The starting design was a helical minibinder of 79 residues, modelled against a HepT family RNase toxin from a type VII toxin-antitoxin system of Nitrosomonas. Every structure and every effect on binding described here was computed, and none was measured.

Target sequence: MPPLGKTCCQIKSELLQLNLTRAVQLCIDIGSHILSHTNCPAPQTMGSVFTLLQEASVISSTTSQQLKKAVGFRNIAVHQYEAINWEIVYTISQHSPQDFCRFAQEISRYAGL

Starting design: MSDEVEFFQDIGDRLAEKAKNEEEAEPVMPIFKLILIAYGIEEILESEESEEDAEEIEEEFTRIYVEMRRKLLRKLRRR

Backbone model:
């Protein structure tokens, strides 16, 4: 039985937050896998994955910087699972998909795909 | 309903075709999943309909992912 108090915006916001978090984690997993085939030490933080990928010229500085911001959002969403301001979720959802797609393109190019 | 399945199948097919063995194919499904999630976020954000539209979007992309995974595994077993 769905909660009677939830609006379409609340459900939409929850789904967006879930998918944004999943996308960030997936970028971290992909990046960590690539780094495991290099001589780099294991990344100590989620954000350092993107720094190391950038330093290895796997991803651009733009992609690295934007995905580090997305990690910041993911950490807030995971640790403060209370009402996140809809305007923040909306703004991130407008822009982060482009960053995820750019990451996918840059990884694909690196991997020869 | 839109037939986005064909569009994503083309993307997945191109990624899978470039991989010549299991090692090159390993990143294909994670990359494909990331692309699906990114498009799903855009579709959910742009939905103006009821809450079932947003949930249906996520379910549709899940079905696309599962079908592509099955297709990739069959291709790898062929050669």
């Amino acid at each position: 039985m769905p909660p009677l108090g939830k609006t379409c915006c609340q459900i939409k916001s929850e789904l967006l937050q879930l998918n944004l978090t999943r996308a960030v984690q997936l970028c971290i997993d992909i990046g960590s896998h690539i780094l495991s085939h290099t001589n780099c030490p294991a990344p100590q933080t989620m954000g350092s994955v993107f720094t190391l990928l950038q330093e290895a010229s796997v991803i651009s500085s733009t992609t690295s910087q934007q995905l580090k911001k997305a990690v910041g959002f993911r950490n807030i969403a995971v640790h403060q699972y209370e009402a996140i301001n809809w305007e923040i979720v909306y703004t991130i959802s407008q822009h982060s998909p482009q960053d995820f797609c750019r990451f996918a393109q840059e990884i694909s190019r690196y991997a020869g795909l | 309903m839109s037939d986005e399945v064909e569009f994503f199948q083309d993307i997945g097919d191109r990624l899978a075709e470039k991989a010549k063995n299991e090692e090159e194919a390993e990143p294909v499904m994670p990359i494909f999943k990331l692309i699906l999630i990114a498009y799903g976020i855009e579709e959910i954000l742009e939905s103006e309909e009821s809450e079932e539209d947003a949930e249906e979007i996520e379910e549709e992309f899940t079905r696309i992912y599962v079908e592509m995974r099955r297709k990739l595994l069959r291709k790898l077993r062929r050669r």

The binder laid its second helix along a largely hydrophobic face formed by the target's helices. In the middle, binder Leu34 sat among target Ala23, Leu26, Cys27, Phe100, Phe103 and Ala104, while binder Ile41 met target Asn19, Leu20, Ser93, Pro97 and Phe100. Binder Ile37 and Ala38 filled the stretch between them. The helix began near target His33 and Leu113 and ended with binder Leu45 against target Leu16 and Tyr90. From the third helix, binder Glu58 formed a salt bridge with target Arg22.

In round 1, the Pro27Leu+Pro30Leu+Ile35Val variant was predicted to be a better binder than the starting design. Binder Pro27 had only grazed target Leu113, whereas leucine rested against both Leu113 and Ile34. Binder Leu30 kept target Ile30 and added Asp29, while the smaller Val35 drew back from target Ala104. Replacing the prolines plausibly steadied the helix and covered more hydrophobic surface, though no mutation was tested alone. All three were carried forward.

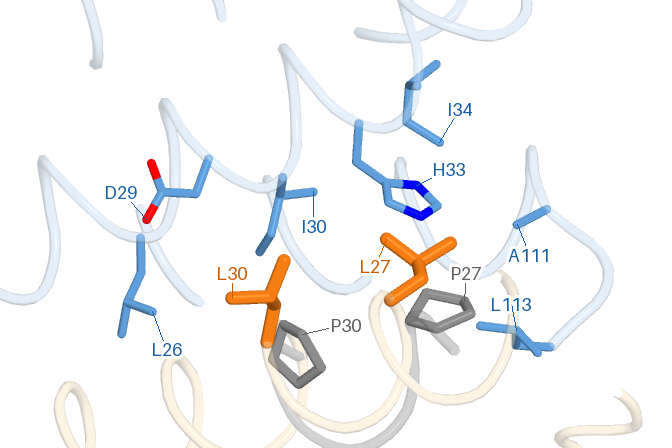
Pro27Leu and Pro30Leu near target Asp29, Ile30, Ile34 and Leu113, with old side chains in gray, new ones in orange and target residues in blue. These views use one predicted model apiece and draw its polar contacts as dashes; the description keeps to bonds found in a majority of the models.

Introduced into this new best design in round 2, Glu23Ala+Lys33Arg+Ser47Gly had no clear effect on predicted binding and was not kept. Binder Ala23 gave up the glutamate's hydrogen bond and packing with target His37, and Arg33 lay on target Leu26 as the lysine had. Backbone hydrogen bonds from binder positions 23 and 47 to target His33 and Lys12 survived, which may explain the tolerance.

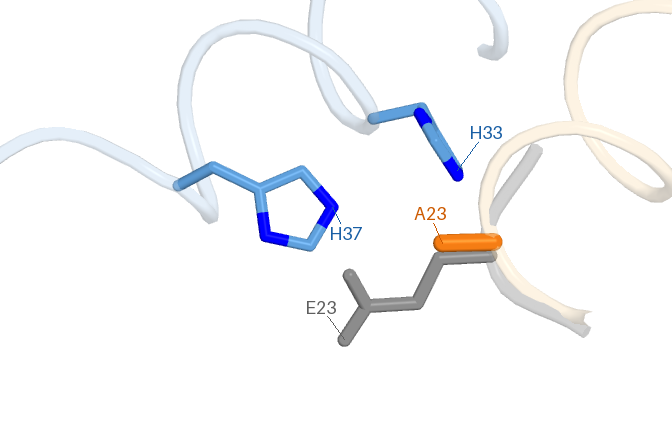
Glu23Ala beside target His33 and His37.

Engineered into the best design so far in round 3, Glu26Pro+Leu34Phe greatly loosened modelled binding. Binder Phe34 retained the leucine's neighbours and also reached target Phe103 and Ala104, but the start of the helix suffered. Binder Pro26 scarcely met target His33, Glu23 lost its backbone hydrogen bond to that histidine, and Leu27 left target Ile34. The bulky ring may have propped the helix away, or the proline may have distorted it.

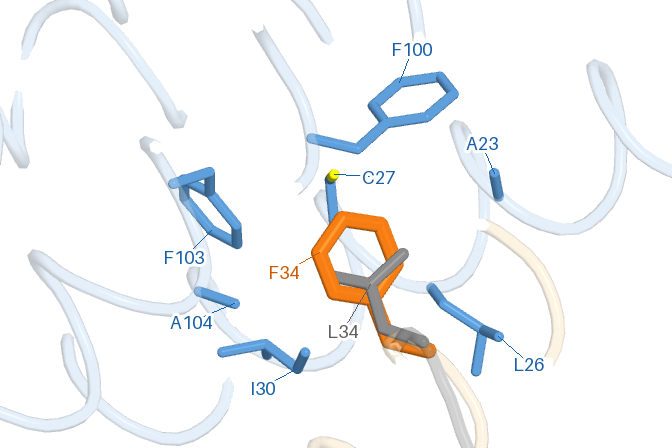
Leu34Phe among target Ala23, Leu26, Cys27, Ile30, Phe100 and Phe103.

In round 4, Glu26Arg+Ser47Gly+Ser50Thr was predicted to preserve the affinity of the best design so far, which stayed in place. Binder Arg26 made lighter contact with target His33 than the glutamate had, and Glu23 lost its backbone bond there, apparently at little cost. In the binder's loop, Gly47 still held target Lys12 through a backbone hydrogen bond, and position 50 had no steady partner before or after.

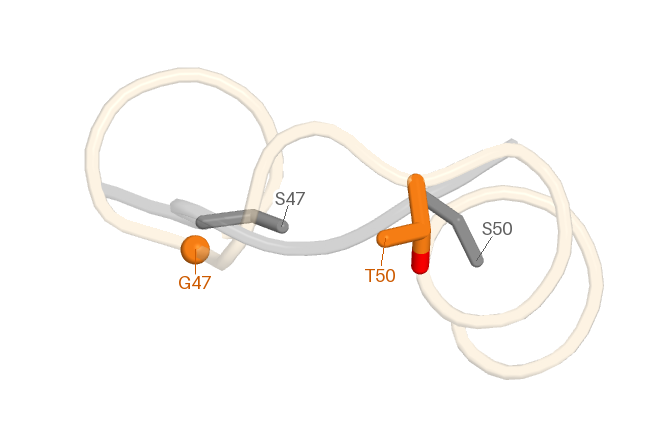
Ser47Gly and Ser50Thr, with no target residue near enough to draw.

According to the round 5 prediction, Glu23Phe+Ile44Gly+Glu51Val bound about as well as the best design so far, and it was not adopted. Binder Phe23 spread over target His33, Ile34 and His37, and Val51 touched target Cys8 as well as Ile11. Binder Gly44 surrendered most of the isoleucine's contact with target Lys12 and Leu16. Gains and losses may have cancelled, or these peripheral positions may have mattered little.

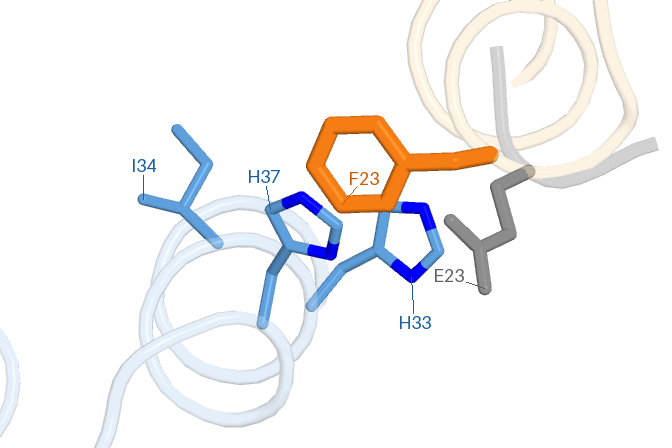
Glu23Phe beside target His33, Ile34 and His37.

The Val35Ser+Ile44Pro variant of round 6 was a far worse predicted binder than the best design so far. Neither new residue held a steady contact, and the binder shifted, pulling its Ile31 off target Ile107 and its Ala38 off target Pro97 and Phe100. Since glycine had been tolerated at position 44, helix disruption by proline seemed a likelier cause than the missing isoleucine, although the polar Ser35 could have contributed.

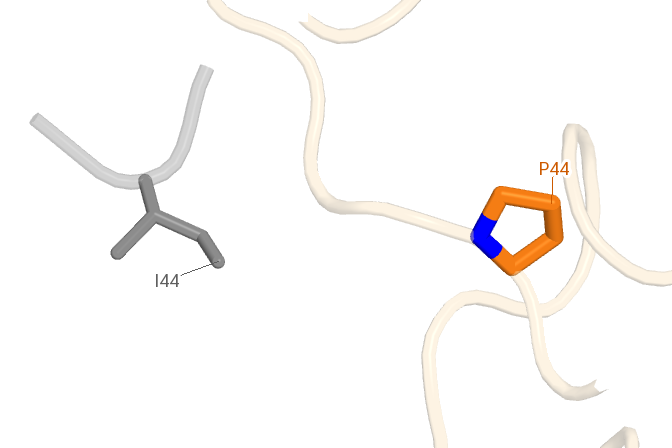
Ile44Pro, with the old binder overlaid on the new pose and no target residue near enough to draw.

When introduced in round 7, Glu26Arg+Leu36Ala+Glu42Lys impaired computed binding. Binder Lys42 and Arg26 only brushed target Pro97 and His33, respectively, where the glutamates had packed, and binder Leu30 and Ile31 lost target Asp29 and Ile107. Position 36 had no steady target contact, so any effect of shortening it was probably indirect, perhaps through the binder's own fold. Arg26, tolerated in round 4, was the weakest suspect.

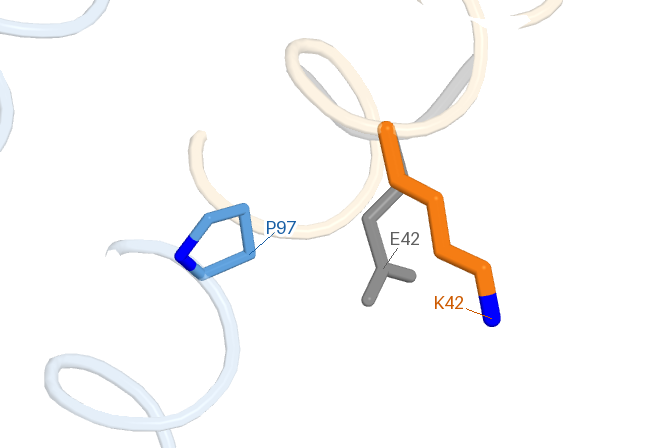
Glu42Lys next to target Pro97.

Built into the best design so far in round 8, Leu34Met+Glu42Phe+Glu51Gly preserved predicted binding and was not retained. Binder Met34 exchanged target Ala23 for Phe103 and Ala104 while keeping the rest of the pocket, suggesting that a flexible, unbranched side chain could adapt to it. Binder Phe42 lost target Pro97 and Gly51 only skimmed target Ile11 and its neighbours, so neither glutamate appeared essential.

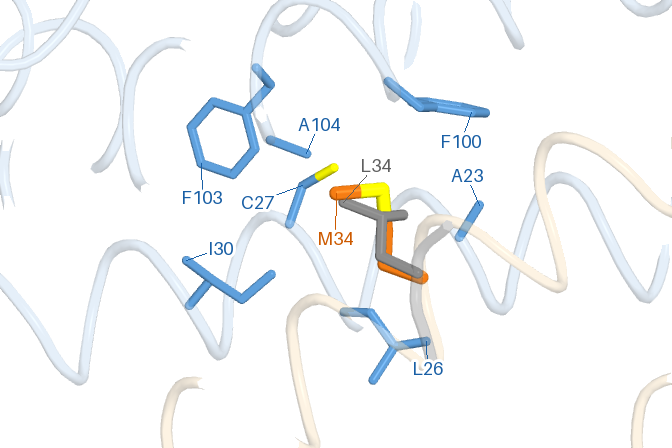
Leu34Met among target Leu26, Cys27, Ile30, Phe100, Phe103 and Ala104.

In round 9, Glu23Lys+Leu27Ala+Ile41Trp was predicted to reduce affinity sharply relative to the best design so far. The binder could not be placed reliably, so there were no new contacts to read. Tryptophan may have been too large for the space binder Ile41 filled between target Leu20, Pro97 and Phe100. However, the other mutations also removed side chains that had rested on target His37, Ile34 and Leu113.

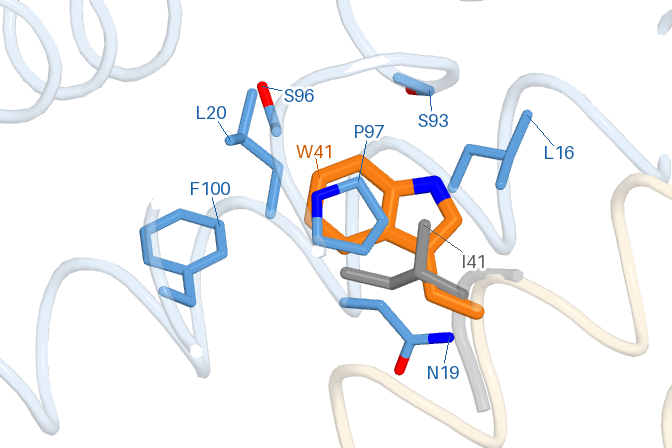
Ile41Trp with target Leu16, Asn19, Leu20, Ser93, Pro97 and Phe100.

The prediction for round 10 had Glu23Leu+Ala38Met+Ile41Ser binding far worse than the best design so far. Binder Ser41 made a hydrogen bond to target Asn19 but lost all of the isoleucine's packing, probably a poor trade in a mostly nonpolar site. The larger Met38 met target Phe100 and Cys101 instead of Pro97 and Phe100, and binder Ile37 came off target Ala23. Binder Leu23 stayed on target His33 and His37, which pointed toward the central mutations as the cause.

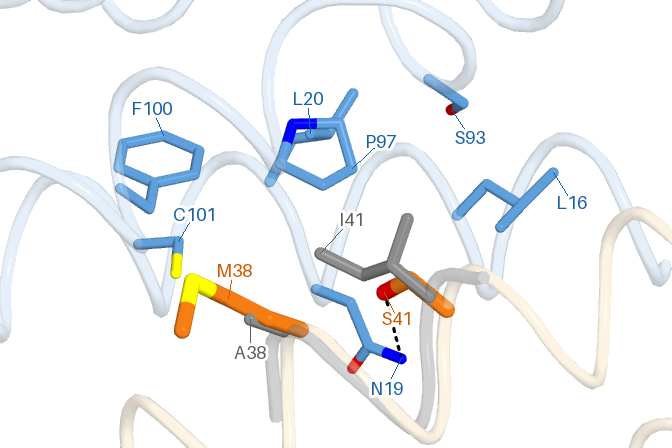
Ile41Ser and Ala38Met near target Asn19, Leu20, Pro97, Phe100 and Cys101.

In round 11, the Leu27Met+Ile37Leu+Ile41Leu variant was computed to be a much poorer binder than the best design so far. Binder Leu37 moved from target Asn19 toward Arg22 and Leu26, Leu41 traded target Ser93 for Leu16, and Met27 left target Leu113 for Ile30 and His33. Hydrogen bonds from binder Glu23 and Glu58 to target His33 and Asn19 also disappeared. All three side chains remained hydrophobic, so shape apparently mattered as well as greasiness.

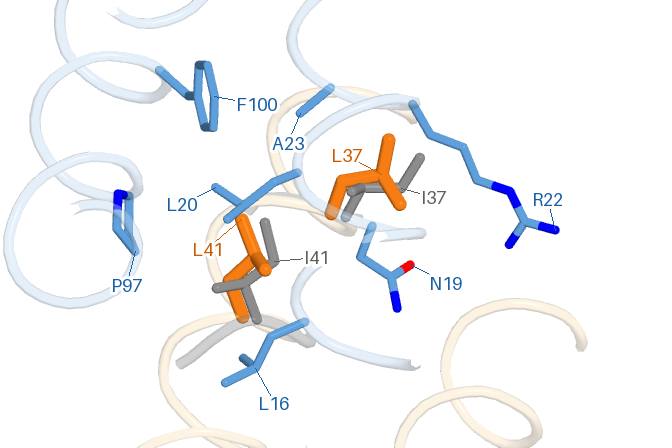
Ile41Leu and Ile37Leu near target Leu16, Asn19, Leu20, Arg22 and Ala23.

Introducing Ile11Leu+Glu26Arg+Lys33Arg in round 12 improved predicted binding, and this became the best design so far. The contacts did not explain the gain. Binder position 11 had no steady target contact with either side chain, and Arg26 eased off target His33. Binder Arg33 kept target Leu26 but brought its positive charge close to target Arg22, normally an unfavorable arrangement. Both arginines had appeared in neutral variants, but Ile11Leu was never isolated and could not be given the credit.

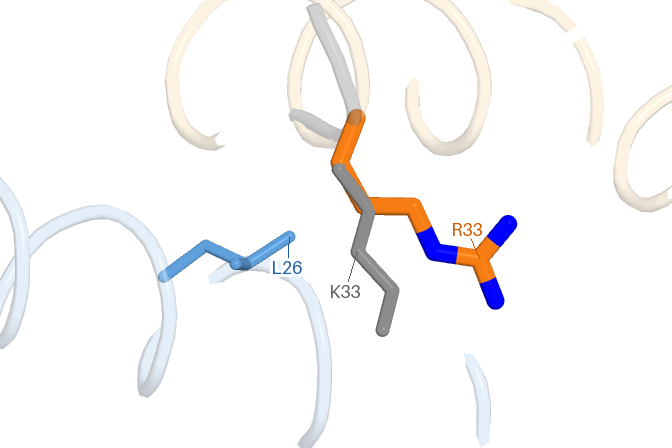
Lys33Arg beside target Leu26.

Added to that design in round 13, Leu45Phe+Ser50Thr+Glu58Pro severely weakened modelled binding. Binder Leu45 had nestled against target Tyr90, Ser93 and Gln94 and made a backbone hydrogen bond to target Lys12. In the variant the binder shifted, and none of the new residues held a steady contact. An oversized ring at position 45 or a proline in the third helix could each have been responsible, whereas Thr50 had been tolerated earlier.

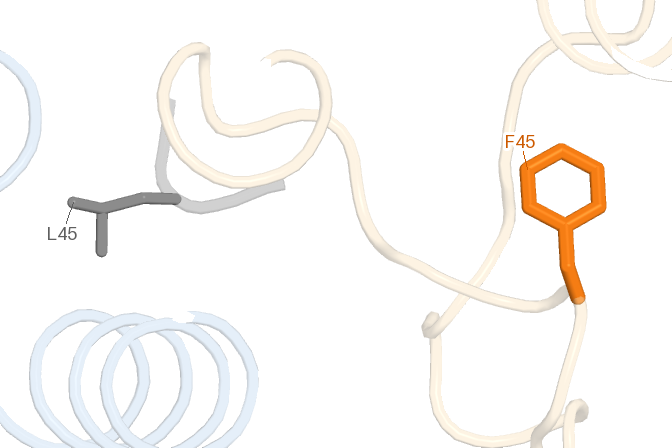
Leu45Phe, with the old binder superimposed on the new pose and no target residue within drawing range.

In round 14, Glu58Gln+Phe61Ala was predicted to leave affinity about level with the best design so far, and it was not carried forward. Binder Glu58 had been only lightly in touch with target Leu15, Asn19 and Arg22, and glutamine formed a hydrogen bond to that asparagine. Binder position 61 had no steady target contact, which may be why losing its ring was tolerated.

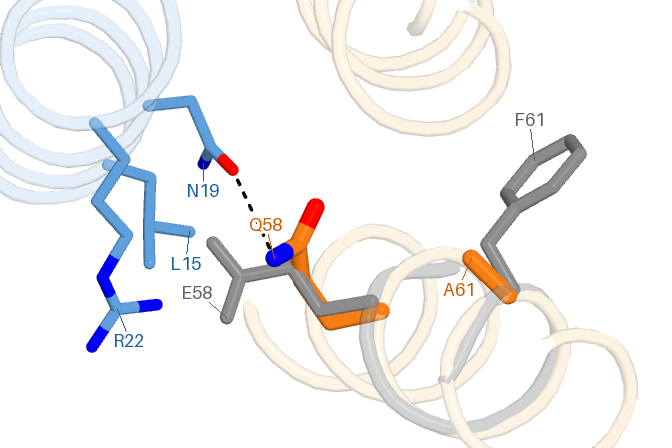
Glu58Gln and Phe61Ala with target Leu15, Asn19 and Arg22.

According to the round 15 prediction, Tyr39Asn+Glu51Asp bound better than the best design so far, and both mutations were kept. Binder Asn39 barely reached target Cys101, on which the tyrosine had rested, and the shorter Asp51 let go of target Pro2 and Ile11. Contact decreased at both positions, so the interface offered no evident reason for the improvement.

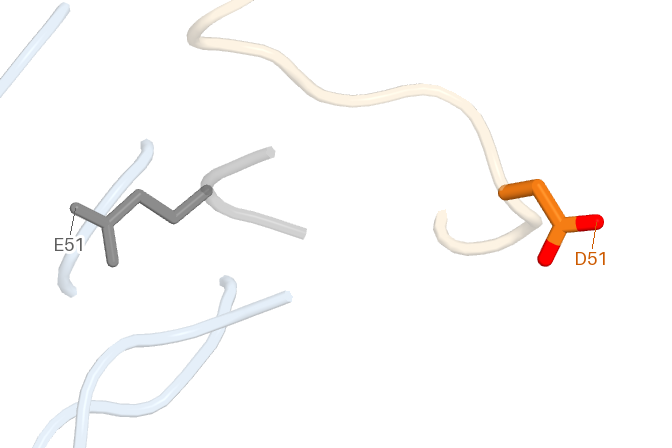
Glu51Asp, with the old binder laid over the new pose and no target residue close enough to show.

The Ile37Lys+Ala38Gly variant of round 16 was predicted to be a far worse binder than the best design so far, and no trustworthy arrangement of the complex emerged. Binder Ile37 had covered target Asn19 and Ala23, and Ala38 had fitted against target Pro97 and Phe100. Lysine probably brought a charge into a sheltered part of the interface, while glycine removed a packing methyl group and may have weakened the helix.

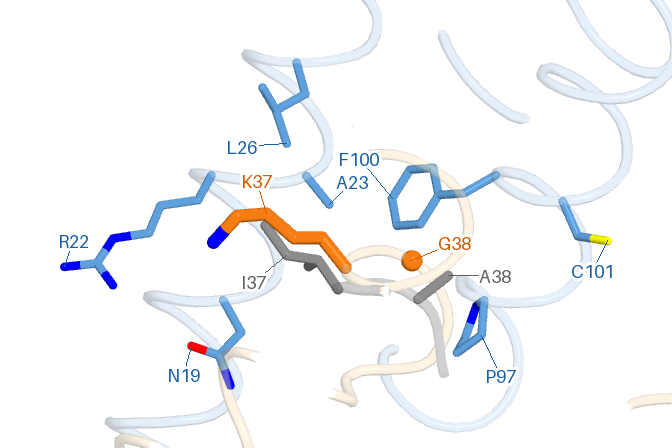
Ile37Lys and Ala38Gly with target Asn19, Arg22, Ala23, Pro97 and Phe100.

When introduced in round 17, Leu34Ile+Glu49Leu+Glu58Ile impaired predicted binding. In the best design so far, binder Glu58 formed a salt bridge with target Arg22, which isoleucine could not make. Binder positions 34 and 37 both lost target Ala23, Leu45 lost its backbone bond to target Lys12, and position 49 gave up a faint contact with target Cys9. Since uncharged glutamine had been tolerated at position 58, lost hydrogen bonding there or altered branching at position 34 seemed likelier causes than charge alone.

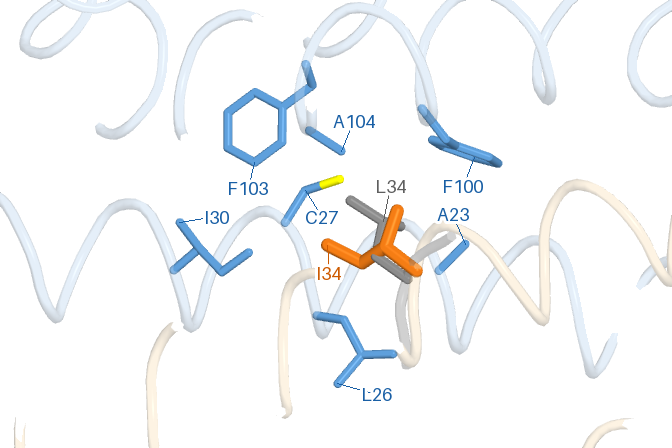
Leu34Ile among target Ala23, Leu26, Cys27, Ile30, Phe100 and Phe103.

The best design overall came from round 15 and carried Ile11Leu+Glu26Arg+Pro27Leu+Pro30Leu+Lys33Arg+Ile35Val+Tyr39Asn+Glu51Asp. It was predicted to bind far better than the starting design, and its interface was modelled with confidence.

Final design: MSDEVEFFQDLGDRLAEKAKNEEEARLVMLIFRLVLIANGIEEILESEESDEDAEEIEEEFTRIYVEMRRKLLRKLRRR

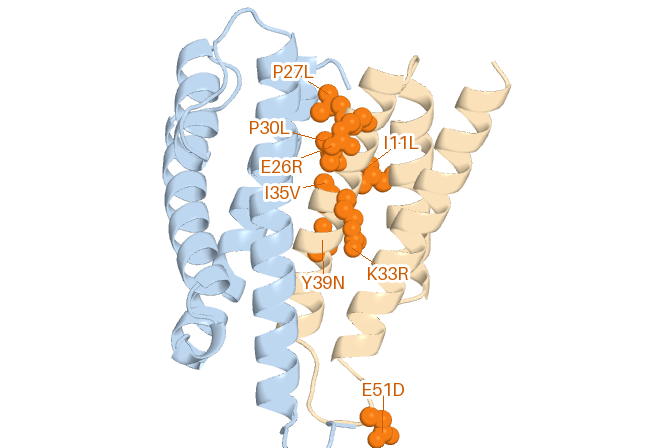
The whole final complex, with the target in pale blue, the binder in pale orange and side chains that differ from the start as orange spheres.

The predictions favored an unbroken binder helix with a closely fitted hydrophobic stripe. Binder position 34 suited leucine, or methionine, against target Leu26, Cys27, Ile30 and Phe100. The rest of the stripe did best with Ile37 over target Asn19 and Ala23, a small Ala38 against target Pro97 and Phe100, Ile41 between target Leu20 and Pro97, and Leu45 beside target Tyr90. Leucines at binder positions 27 and 30 extended it toward target Ile34 and Leu113, and glutamate or glutamine at position 58 suited target Asn19 and Arg22. Binder positions 23, 47 and 51 accepted quite different side chains.

The predictions disfavored variants with new prolines in the helices, aromatic rings at binder positions 34, 41 or 45, or polar and charged residues at 37 and 41. Even exchanges between leucine and isoleucine in the central stripe accompanied predicted losses, though each of these warnings rested on mutations made in combination. Every predicted gain left binder Leu34, Ile37, Ala38, Ile41 and Leu45 intact and changed the residues around them.